User: The target is a phage XkdN-like protein from Paenibacillus: MSNQDKLQKYLEKGKAGRKDDIITVSADGEDWAVRRLTTMEVRRAYELAYEEDGTAKTMFNEIDVMIVKATENDFNWNDTELLKAFHCTTKFELPPRLLENPNDYSALSQAVRNFQETKDALLKEAKNSSGKTEKQAG
The starting design is an antibody Fv: VH: QVQLVQSGAEVKKPGASVKVSCKASGYNITEIAINWMRQAPGQGLEWMGWIGPNEYYTKYADKFQGRVTFTLDTSISTAYMELSRLRSDDTAVYYCARLVNSKDDRDYWGQGTLVTVSS VL: DVVMTQSPLSLPVTLGQPASISCRSSQSLGLFSPFSSFHWYLQKPGQSPQLLIYKKSNRASGVPDRFSGSGSGTDFTLKISRVEAEDVGVYYCMQVLPGIYTFGQGTKLEIK

Structure prediction before any mutation:
Amino acid sequence: MSNQDKLQKYLEKGKAGRKDDIITVSADGEDWAVRRLTTMEVRRAYELAYEEDGTAKTMFNEIDVMIVKATENDFNWNDTELLKAFHCTTKFELPPRLLENPNDYSALSQAVRNFQETKDALLKEAKNSSGKTEKQAG
Amino acid sequence: QVQLVQSGAEVKKPGASVKVSCKASGYNITEIAINWMRQAPGQGLEWMGWIGPNEYYTKYADKFQGRVTFTLDTSISTAYMELSRLRSDDTAVYYCARLVNSKDDRDYWGQGTLVTVSS
Amino acid sequence: DVVMTQSPLSLPVTLGQPASISCRSSQSLGLFSPFSSFHWYLQKPGQSPQLLIYKKSNRASGVPDRFSGSGSGTDFTLKISRVEAEDVGVYYCMQVLPGIYTFGQGTKLEIK
Repeated sequence: MSNQDKLQKYLEKGKAGRKDDIITVSADGEDWAVRRLTTMEVRRAYELAYEEDGTAKTMFNEIDVMIVKATENDFNWNDTELLKAFHCTTKFELPPRLLENPNDYSALSQAVRNFQETKDALLKEAKNSSGKTEKQAG
Repeated sequence: QVQLVQSGAEVKKPGASVKVSCKASGYNITEIAINWMRQAPGQGLEWMGWIGPNEYYTKYADKFQGRVTFTLDTSISTAYMELSRLRSDDTAVYYCARLVNSKDDRDYWGQGTLVTVSS
Repeated sequence: DVVMTQSPLSLPVTLGQPASISCRSSQSLGLFSPFSSFHWYLQKPGQSPQLLIYKKSNRASGVPDRFSGSGSGTDFTLKISRVEAEDVGVYYCMQVLPGIYTFGQGTKLEIK
């Protein structure tokens, strides 16, 4: 691929916008639409949760940010009555308080994290969308 | 001055659970995460995870995910680590620690709790 | 999965001689690579681990100036300019990546 071909590819991506990859995950008796996050969204989640030295801040971890961002098209995490009911100062505090049962929290958090892995995401999307014979991702 | 004091040694059978306590004094345990480590006899240190200022903010090492639970009782300034479905290779000294972080350039470690798992 | 590889695992040293311990991290390319720190610990016989060097090169309180740390990227080194009898124990490196703590296998320092 020539330099001009690479440049044109990314110019077209910038103009076209982004298609969302979405899977459905069951947790706490509900179906959650989980979107694949961009590189910048994952990076931002880490920036919100951790100090520059890698130590935890005191309010939430990166997976809580990722849960909110991955599901915000399907669930209103900014609802003021919800924040008040769970005594949260930010929406990123909600996931472990909303999903109080550790098994339900783990089901959603693991699904969100695993969807960022290329192989697993490709396999899950192929199963969810078509039932076609899957090609092995490398 | 900051001090972490752990519960005493325990002997358990395979399949059981163990709950180790870590009592903090000299600071408010809701301010800085408590890390848990273990060390099998003659072996190296292994990080198990941490619990943040309250029981909602936890991180577990992948190896222990699903078997370990961290909790806090802030009314008595005590952190807990519970490890379930014990195996003989869970025999180790378990430590709680407040590790160096952005707010403090010092570590504070508990004295360690020996957990022996034998049939 | 982050793996910290220490070398050597056993380090017999003559009193008064220098010692060097290296540590290599398997994690060099993460989405969060700027957010990290690296520390050295000493566990003396029968004791809990104690912080020796924090953030690559800063000596912890009470640590003699014969101890120094250096490194960058995935490669880190602890040096002792002149080993003393009180330096006997197991040395661990530890890397912090966002929310994840990883110890090396340990290096047992012994006096010959």
How does it sit on the target?

Expert: It lies along the target's loop from Y50 to N61 and the helices nearby. Light-chain CDRs L1 and L3 cover the stretch from target Y46 to G54, and heavy-chain CDR-H3 meets target E51, D53 and T55. Heavy-chain CDR-H2 follows target A56 to E62 and reaches across to P96 and R97. Numbering is sequential along each chain. All structures and binding effects here are computed rather than measured.

User: What does light-chain P98L do?

Expert: This mutant ranks about level with the start, so proline stays. Leucine rests against target Y46 and Y50 as proline does, and its backbone adds a hydrogen bond to Y50. The pose shifts, bringing heavy-chain K59 and light-chain F35 to target Y50 and easing a like-charge approach between that lysine and target R113. These apparent gains bring no clear predicted benefit.

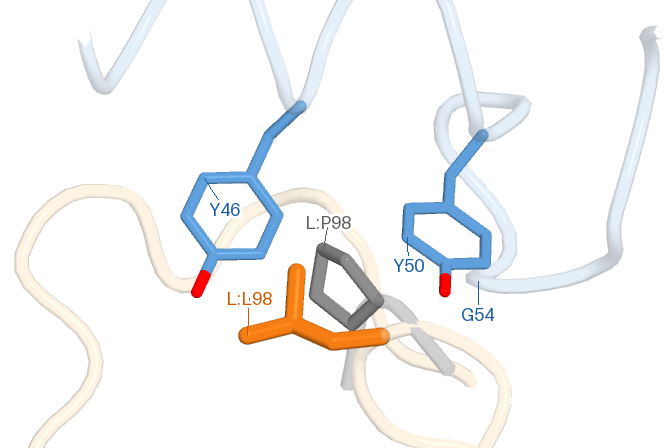
Light-chain P98L beside target Y46, Y50 and G54, with the old side chain gray, the new one orange and target residues blue. These views use one predicted model apiece and draw its polar contacts as dashes; the text counts only contacts that most of the models share.

User: And light-chain G99T, next door?

Expert: It is predicted to destabilize the complex severely and is dropped. This CDR-L3 glycine forms a backbone-to-backbone hydrogen bond with target G54, whereas the mutant has no reliable placement. Such a close approach of backbones may leave no room for a side chain.

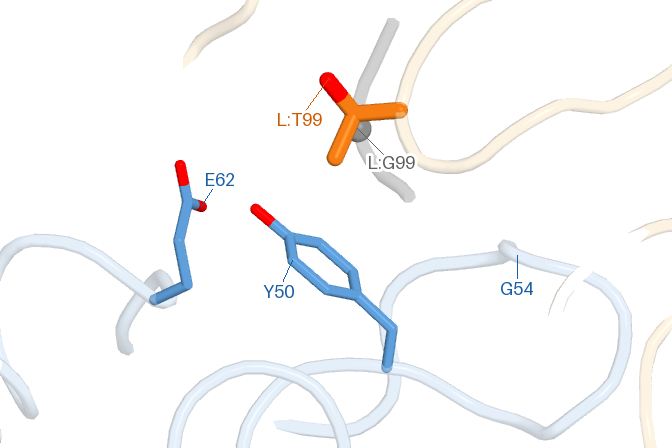
Light-chain G99T with target Y50, G54 and E62.

User: How does heavy-chain P53H + light-chain L31Q fare?

Expert: The modelled interface improves, making this the best design so far. Heavy-chain position 53 trades proline's contact with target T58 for histidine's with M59. Nearby, heavy-chain Y57 gains packing against target A56, T58 and N61 but loses its hydrogen bond to the M59 backbone. Light-chain L31 only grazes target V42 and R43, and glutamine makes no lasting contact. Neither edit can be credited alone.

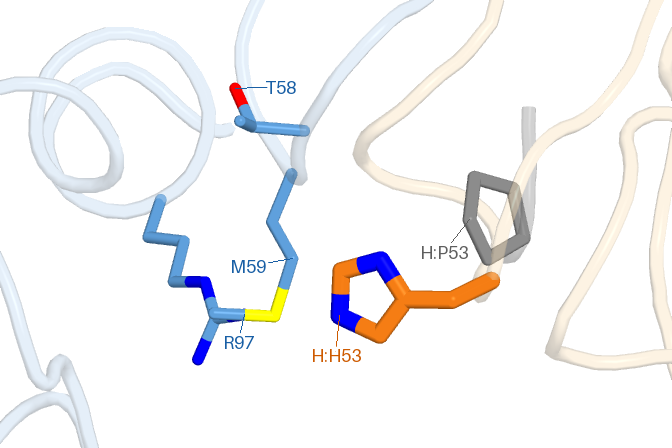
Heavy-chain P53H with target T58, M59 and R97.

User: What about light-chain F35H + Y101N?

Expert: The pair ranks worse than the best design so far and is not kept. Light-chain F35 lies against target E47, while histidine lies against E51 and E52. Light-chain Y101 brushes target T55, a contact asparagine does not hold. Losing either large ring could be responsible.

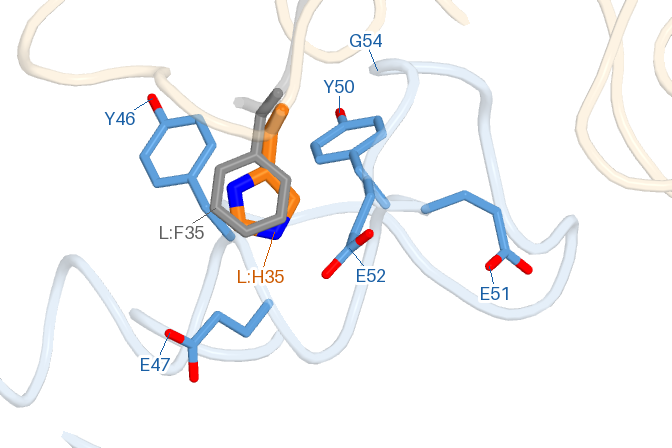
Light-chain F35H with target residues including E47, E51 and E52.

User: What happens with light-chain F32V?

Expert: It is expected to be a much weaker binder, so phenylalanine stays. That CDR-L1 ring sits against target Y46, and with valine the prediction finds no dependable pose. A short, branched side chain probably cannot replace the contact between aromatic residues.

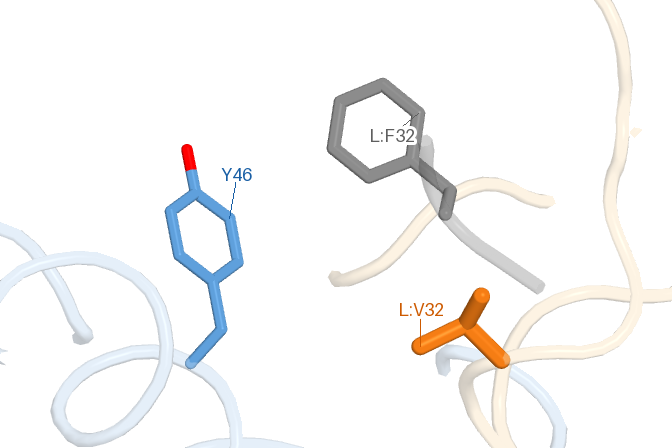
Light-chain F32V, laid onto the earlier design's pose, with target Y46.

User: And heavy-chain H53P + light-chain F35Y?

Expert: The predicted effect is strongly negative, and both edits are dropped. Heavy-chain H53 touches target M59 and light-chain F35 touches target E47, but the mutant cannot be placed with confidence. Since the start accommodates this proline, tyrosine's added hydroxyl is the likelier cause, though it is not isolated here.

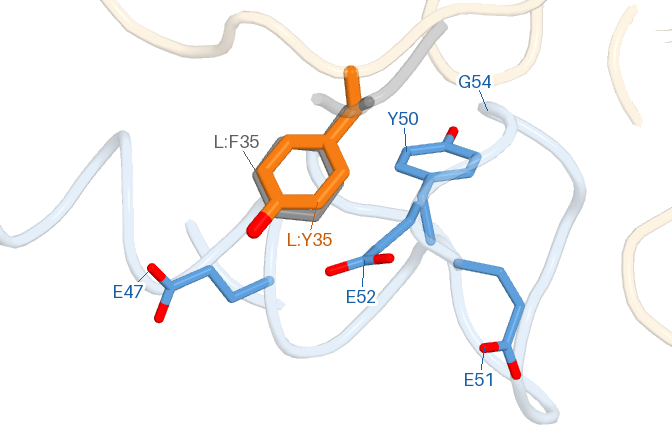
Light-chain F35Y, laid onto the earlier design's pose, near target E47, Y50, E51 and E52.

User: What comes of heavy-chain Y57D + light-chain V96H?

Expert: This mutant ranks far worse and is set aside. Heavy-chain Y57 spreads over target A56 and T58 through N61, and light-chain V96 rests on target G54. With both replaced, the pose is uncertain. Aspartate may be costly to bury, or histidine may crowd the target loop.

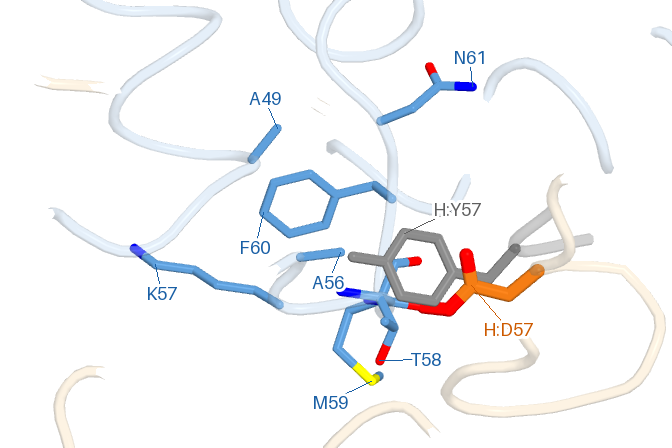
Heavy-chain Y57D along target A56 through N61.

User: How about heavy-chain Y56D?

Expert: The modelled interface deteriorates, so tyrosine remains. Its ring lies against P96 and R97 in a target helix, whereas aspartate forms a salt bridge with R97. The charge pair apparently does not repay the lost packing, perhaps because water competes for charged groups.

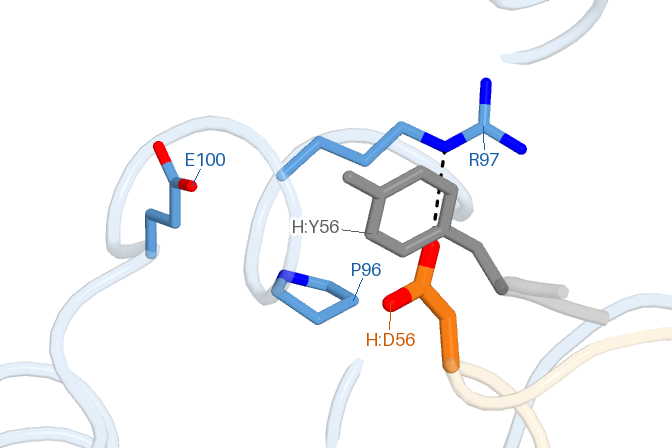
Heavy-chain Y56D with target P96, R97 and E100.

User: What does light-chain G99Y do?

Expert: It is predicted to destabilize the complex greatly, and glycine is retained. No trustworthy pose emerges to preserve the backbone hydrogen bond with target G54. Threonine and tyrosine differ widely yet fare alike, suggesting that the position needs glycine's small size or backbone freedom.

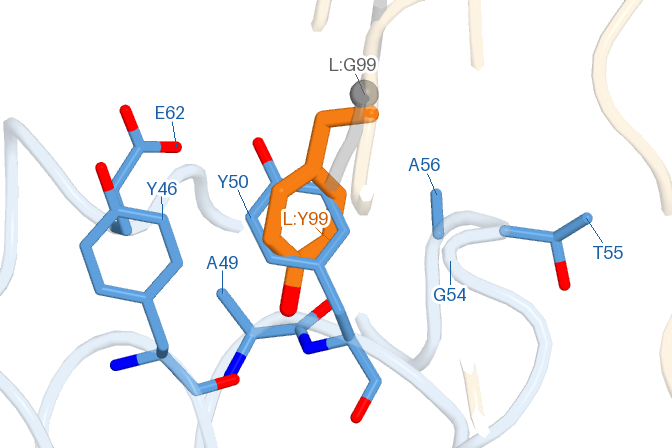
Light-chain G99Y, laid onto the earlier design's pose, near target Y50, G54, T55 and A56.

User: And heavy-chain H53R?

Expert: The predicted effect is positive, and arginine joins light-chain Q31 in the best design so far. Packing moves from target M59 to T58. A long, positively charged side chain may suit a target with many acidic residues, but no salt bridge appears, so the contacts leave the gain largely unexplained.

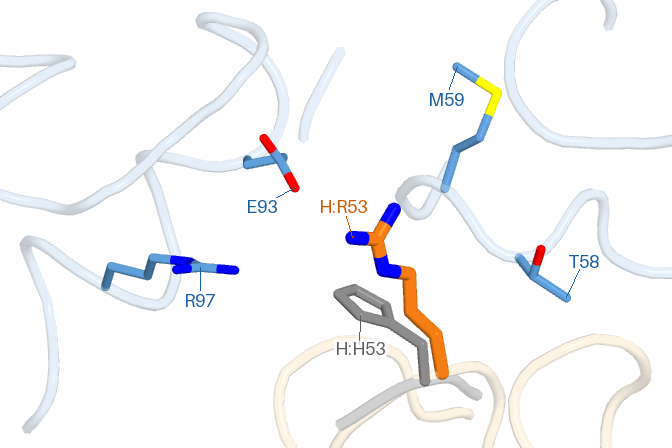
Heavy-chain H53R with target T58, M59, E93 and R97.

User: What about heavy-chain W50L?

Expert: The modelled interface deteriorates sharply, so tryptophan stays. It rests on target A56, while leucine holds no consistent contact. The pose shifts, and heavy-chain T58 loses its backbone hydrogen bond to target N61. Heavy-chain K59 also leaves the like charge of target R113, evidently without making up the loss. The large ring may brace CDR-H2 against the loop.

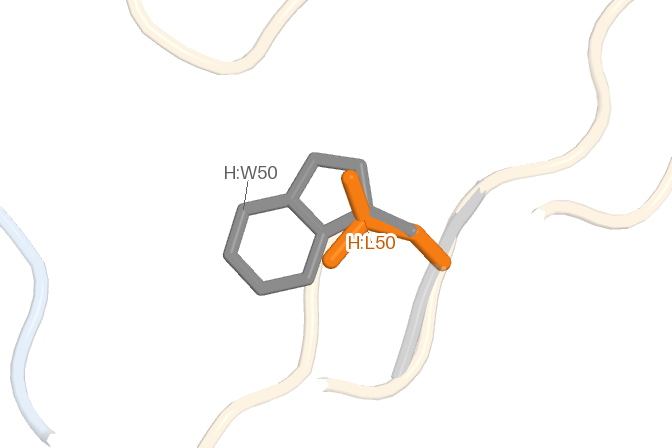
Heavy-chain W50L, with the old binder laid onto the new pose and no target residue near enough to draw.

User: How does heavy-chain Y57N fare?

Expert: It is expected to be a stronger binder and becomes the best design so far. Before the edit, tyrosine hydrogen-bonds to the backbone of target K57 and covers T58 through N61. Asparagine keeps the contact with target T58 and hydrogen-bonds to N61, while the backbones of heavy-chain T30 and E31 gain hydrogen bonds to target T58. The smaller, neutral side chain may let CDR-H1 settle closer.

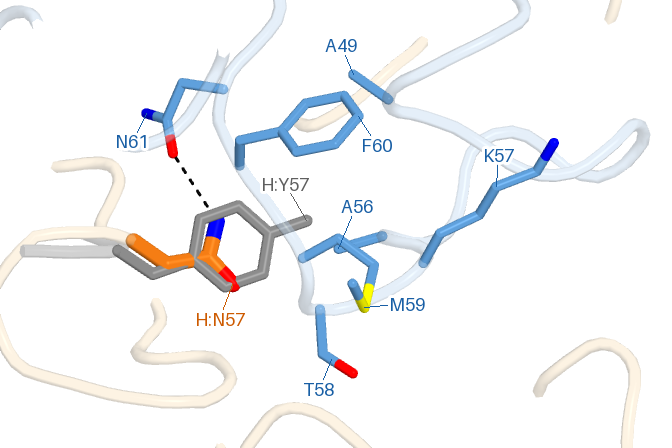
Heavy-chain Y57N with target residues including K57, T58 and N61.

User: What happens with heavy-chain S102D?

Expert: The predicted effect is roughly neutral, and serine is kept. Both residues touch target E51 and hydrogen-bond to D53 through their backbone. Aspartate puts a negative charge near those two acids with little apparent cost, perhaps because the backbone bond survives and water screens the repulsion.

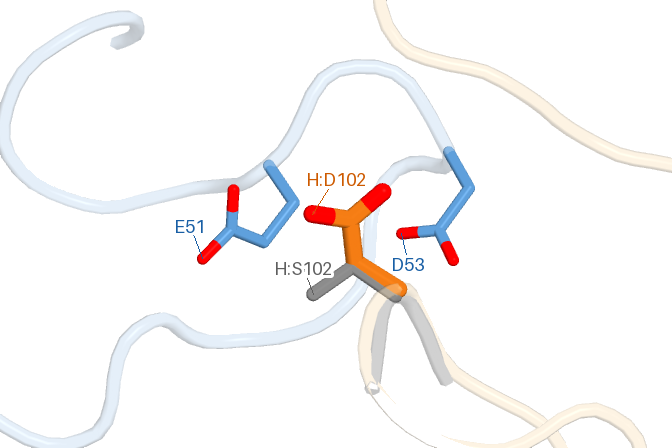
Heavy-chain S102D with target E51 and D53.

User: And heavy-chain G52Y + N101H?

Expert: This mutant ranks much worse, and neither edit carries forward. Heavy-chain G52 only skims target T58, whereas tyrosine presses on A56, K57 and T58. Heavy-chain N101 touches target T55, a contact histidine loses. Heavy-chain N57 exchanges its packing on target T58 for a hydrogen bond to that residue's backbone and contacts with M59 and F60, and the CDR-H1 hydrogen bonds disappear. Tyrosine may wedge CDR-H1 away, but the lost CDR-H3 contact could matter too.

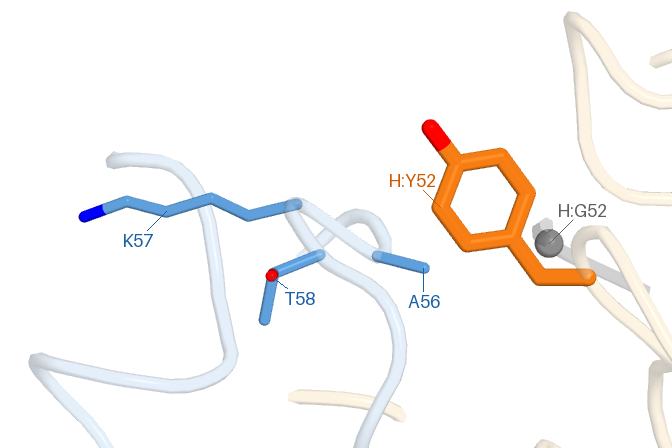
Heavy-chain G52Y with target A56, K57 and T58.

User: What does heavy-chain R53G + light-chain Q31L do?

Expert: It is expected to be a weaker binder and is not adopted. Heavy-chain R53 by now only brushes target T58 and M59, while glycine bonds backbone to backbone with T58. Light-chain Q31 has no stable contact, and leucine just grazes target T39, V42 and R43. Heavy-chain N57 gains a hydrogen bond to the target T58 backbone and packing against M59 and F60, but loses its bond to N61. Heavy-chain E31 also loses its bond to target T58. Those losses may outweigh the gains, though the edits' effects cannot be separated.

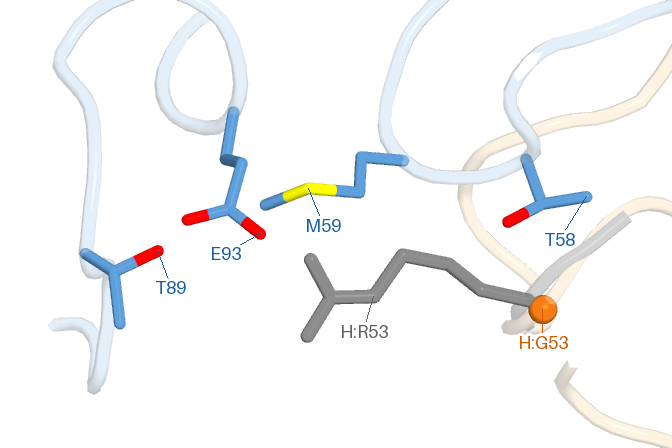
Heavy-chain R53G with target T58, M59, T89 and E93.

User: Which design ranks best overall?

Expert: The one with heavy-chain P53R + heavy-chain Y57N + light-chain L31Q ranks far better than the start, and its interface is predicted with confidence. Its sequence is: VH: QVQLVQSGAEVKKPGASVKVSCKASGYNITEIAINWMRQAPGQGLEWMGWIGRNEYNTKYADKFQGRVTFTLDTSISTAYMELSRLRSDDTAVYYCARLVNSKDDRDYWGQGTLVTVSS VL: DVVMTQSPLSLPVTLGQPASISCRSSQSLGQFSPFSSFHWYLQKPGQSPQLLIYKKSNRASGVPDRFSGSGSGTDFTLKISRVEAEDVGVYYCMQVLPGIYTFGQGTKLEIK

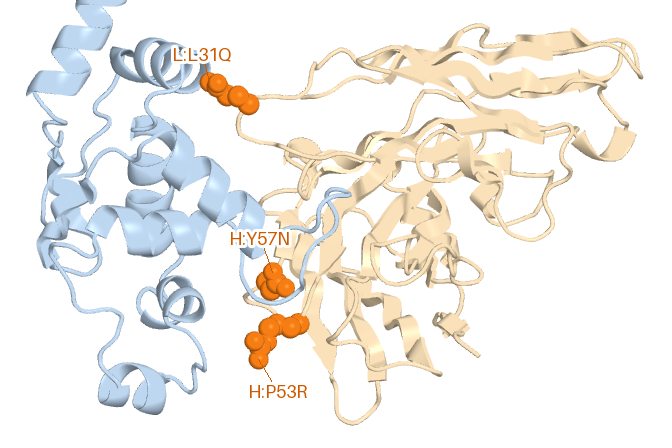
The whole final complex, with the target pale blue, the binder pale orange and side chains that differ from the start as orange spheres.

User: What does this target want from a binder?

Expert: The predictions favor a close fit to the target's Y50 to N61 loop, with many hydrogen bonds made by backbone. Light-chain G99 pairs with target G54, heavy-chain S102 with target D53, heavy-chain T30 and E31 with target T58, and heavy-chain T58 with target N61. Salt bridges join heavy-chain K59 to target E62 and light-chain K55 to target D53.

They also favor aromatic side chains at heavy-chain W50, against target A56, and heavy-chain Y56, against target P96 and R97. Light-chain F32 is preferred to valine, although its contact with target Y46 is not a steady feature of the final model. Heavy-chain position 57 does better with a small neutral amide than with tyrosine, and position 53 with arginine than with histidine. Light-chain Q31 is supported only in combination, while light-chain P98L and heavy-chain S102D make little difference.

The predictions argue against adding a side chain at light-chain G99, shrinking the favored aromatics, or trading heavy-chain Y56's packing for a salt bridge. On the weaker evidence of paired edits, they also discourage replacing light-chain F35 or adding bulk at heavy-chain G52 and light-chain V96, where the binder already meets the loop.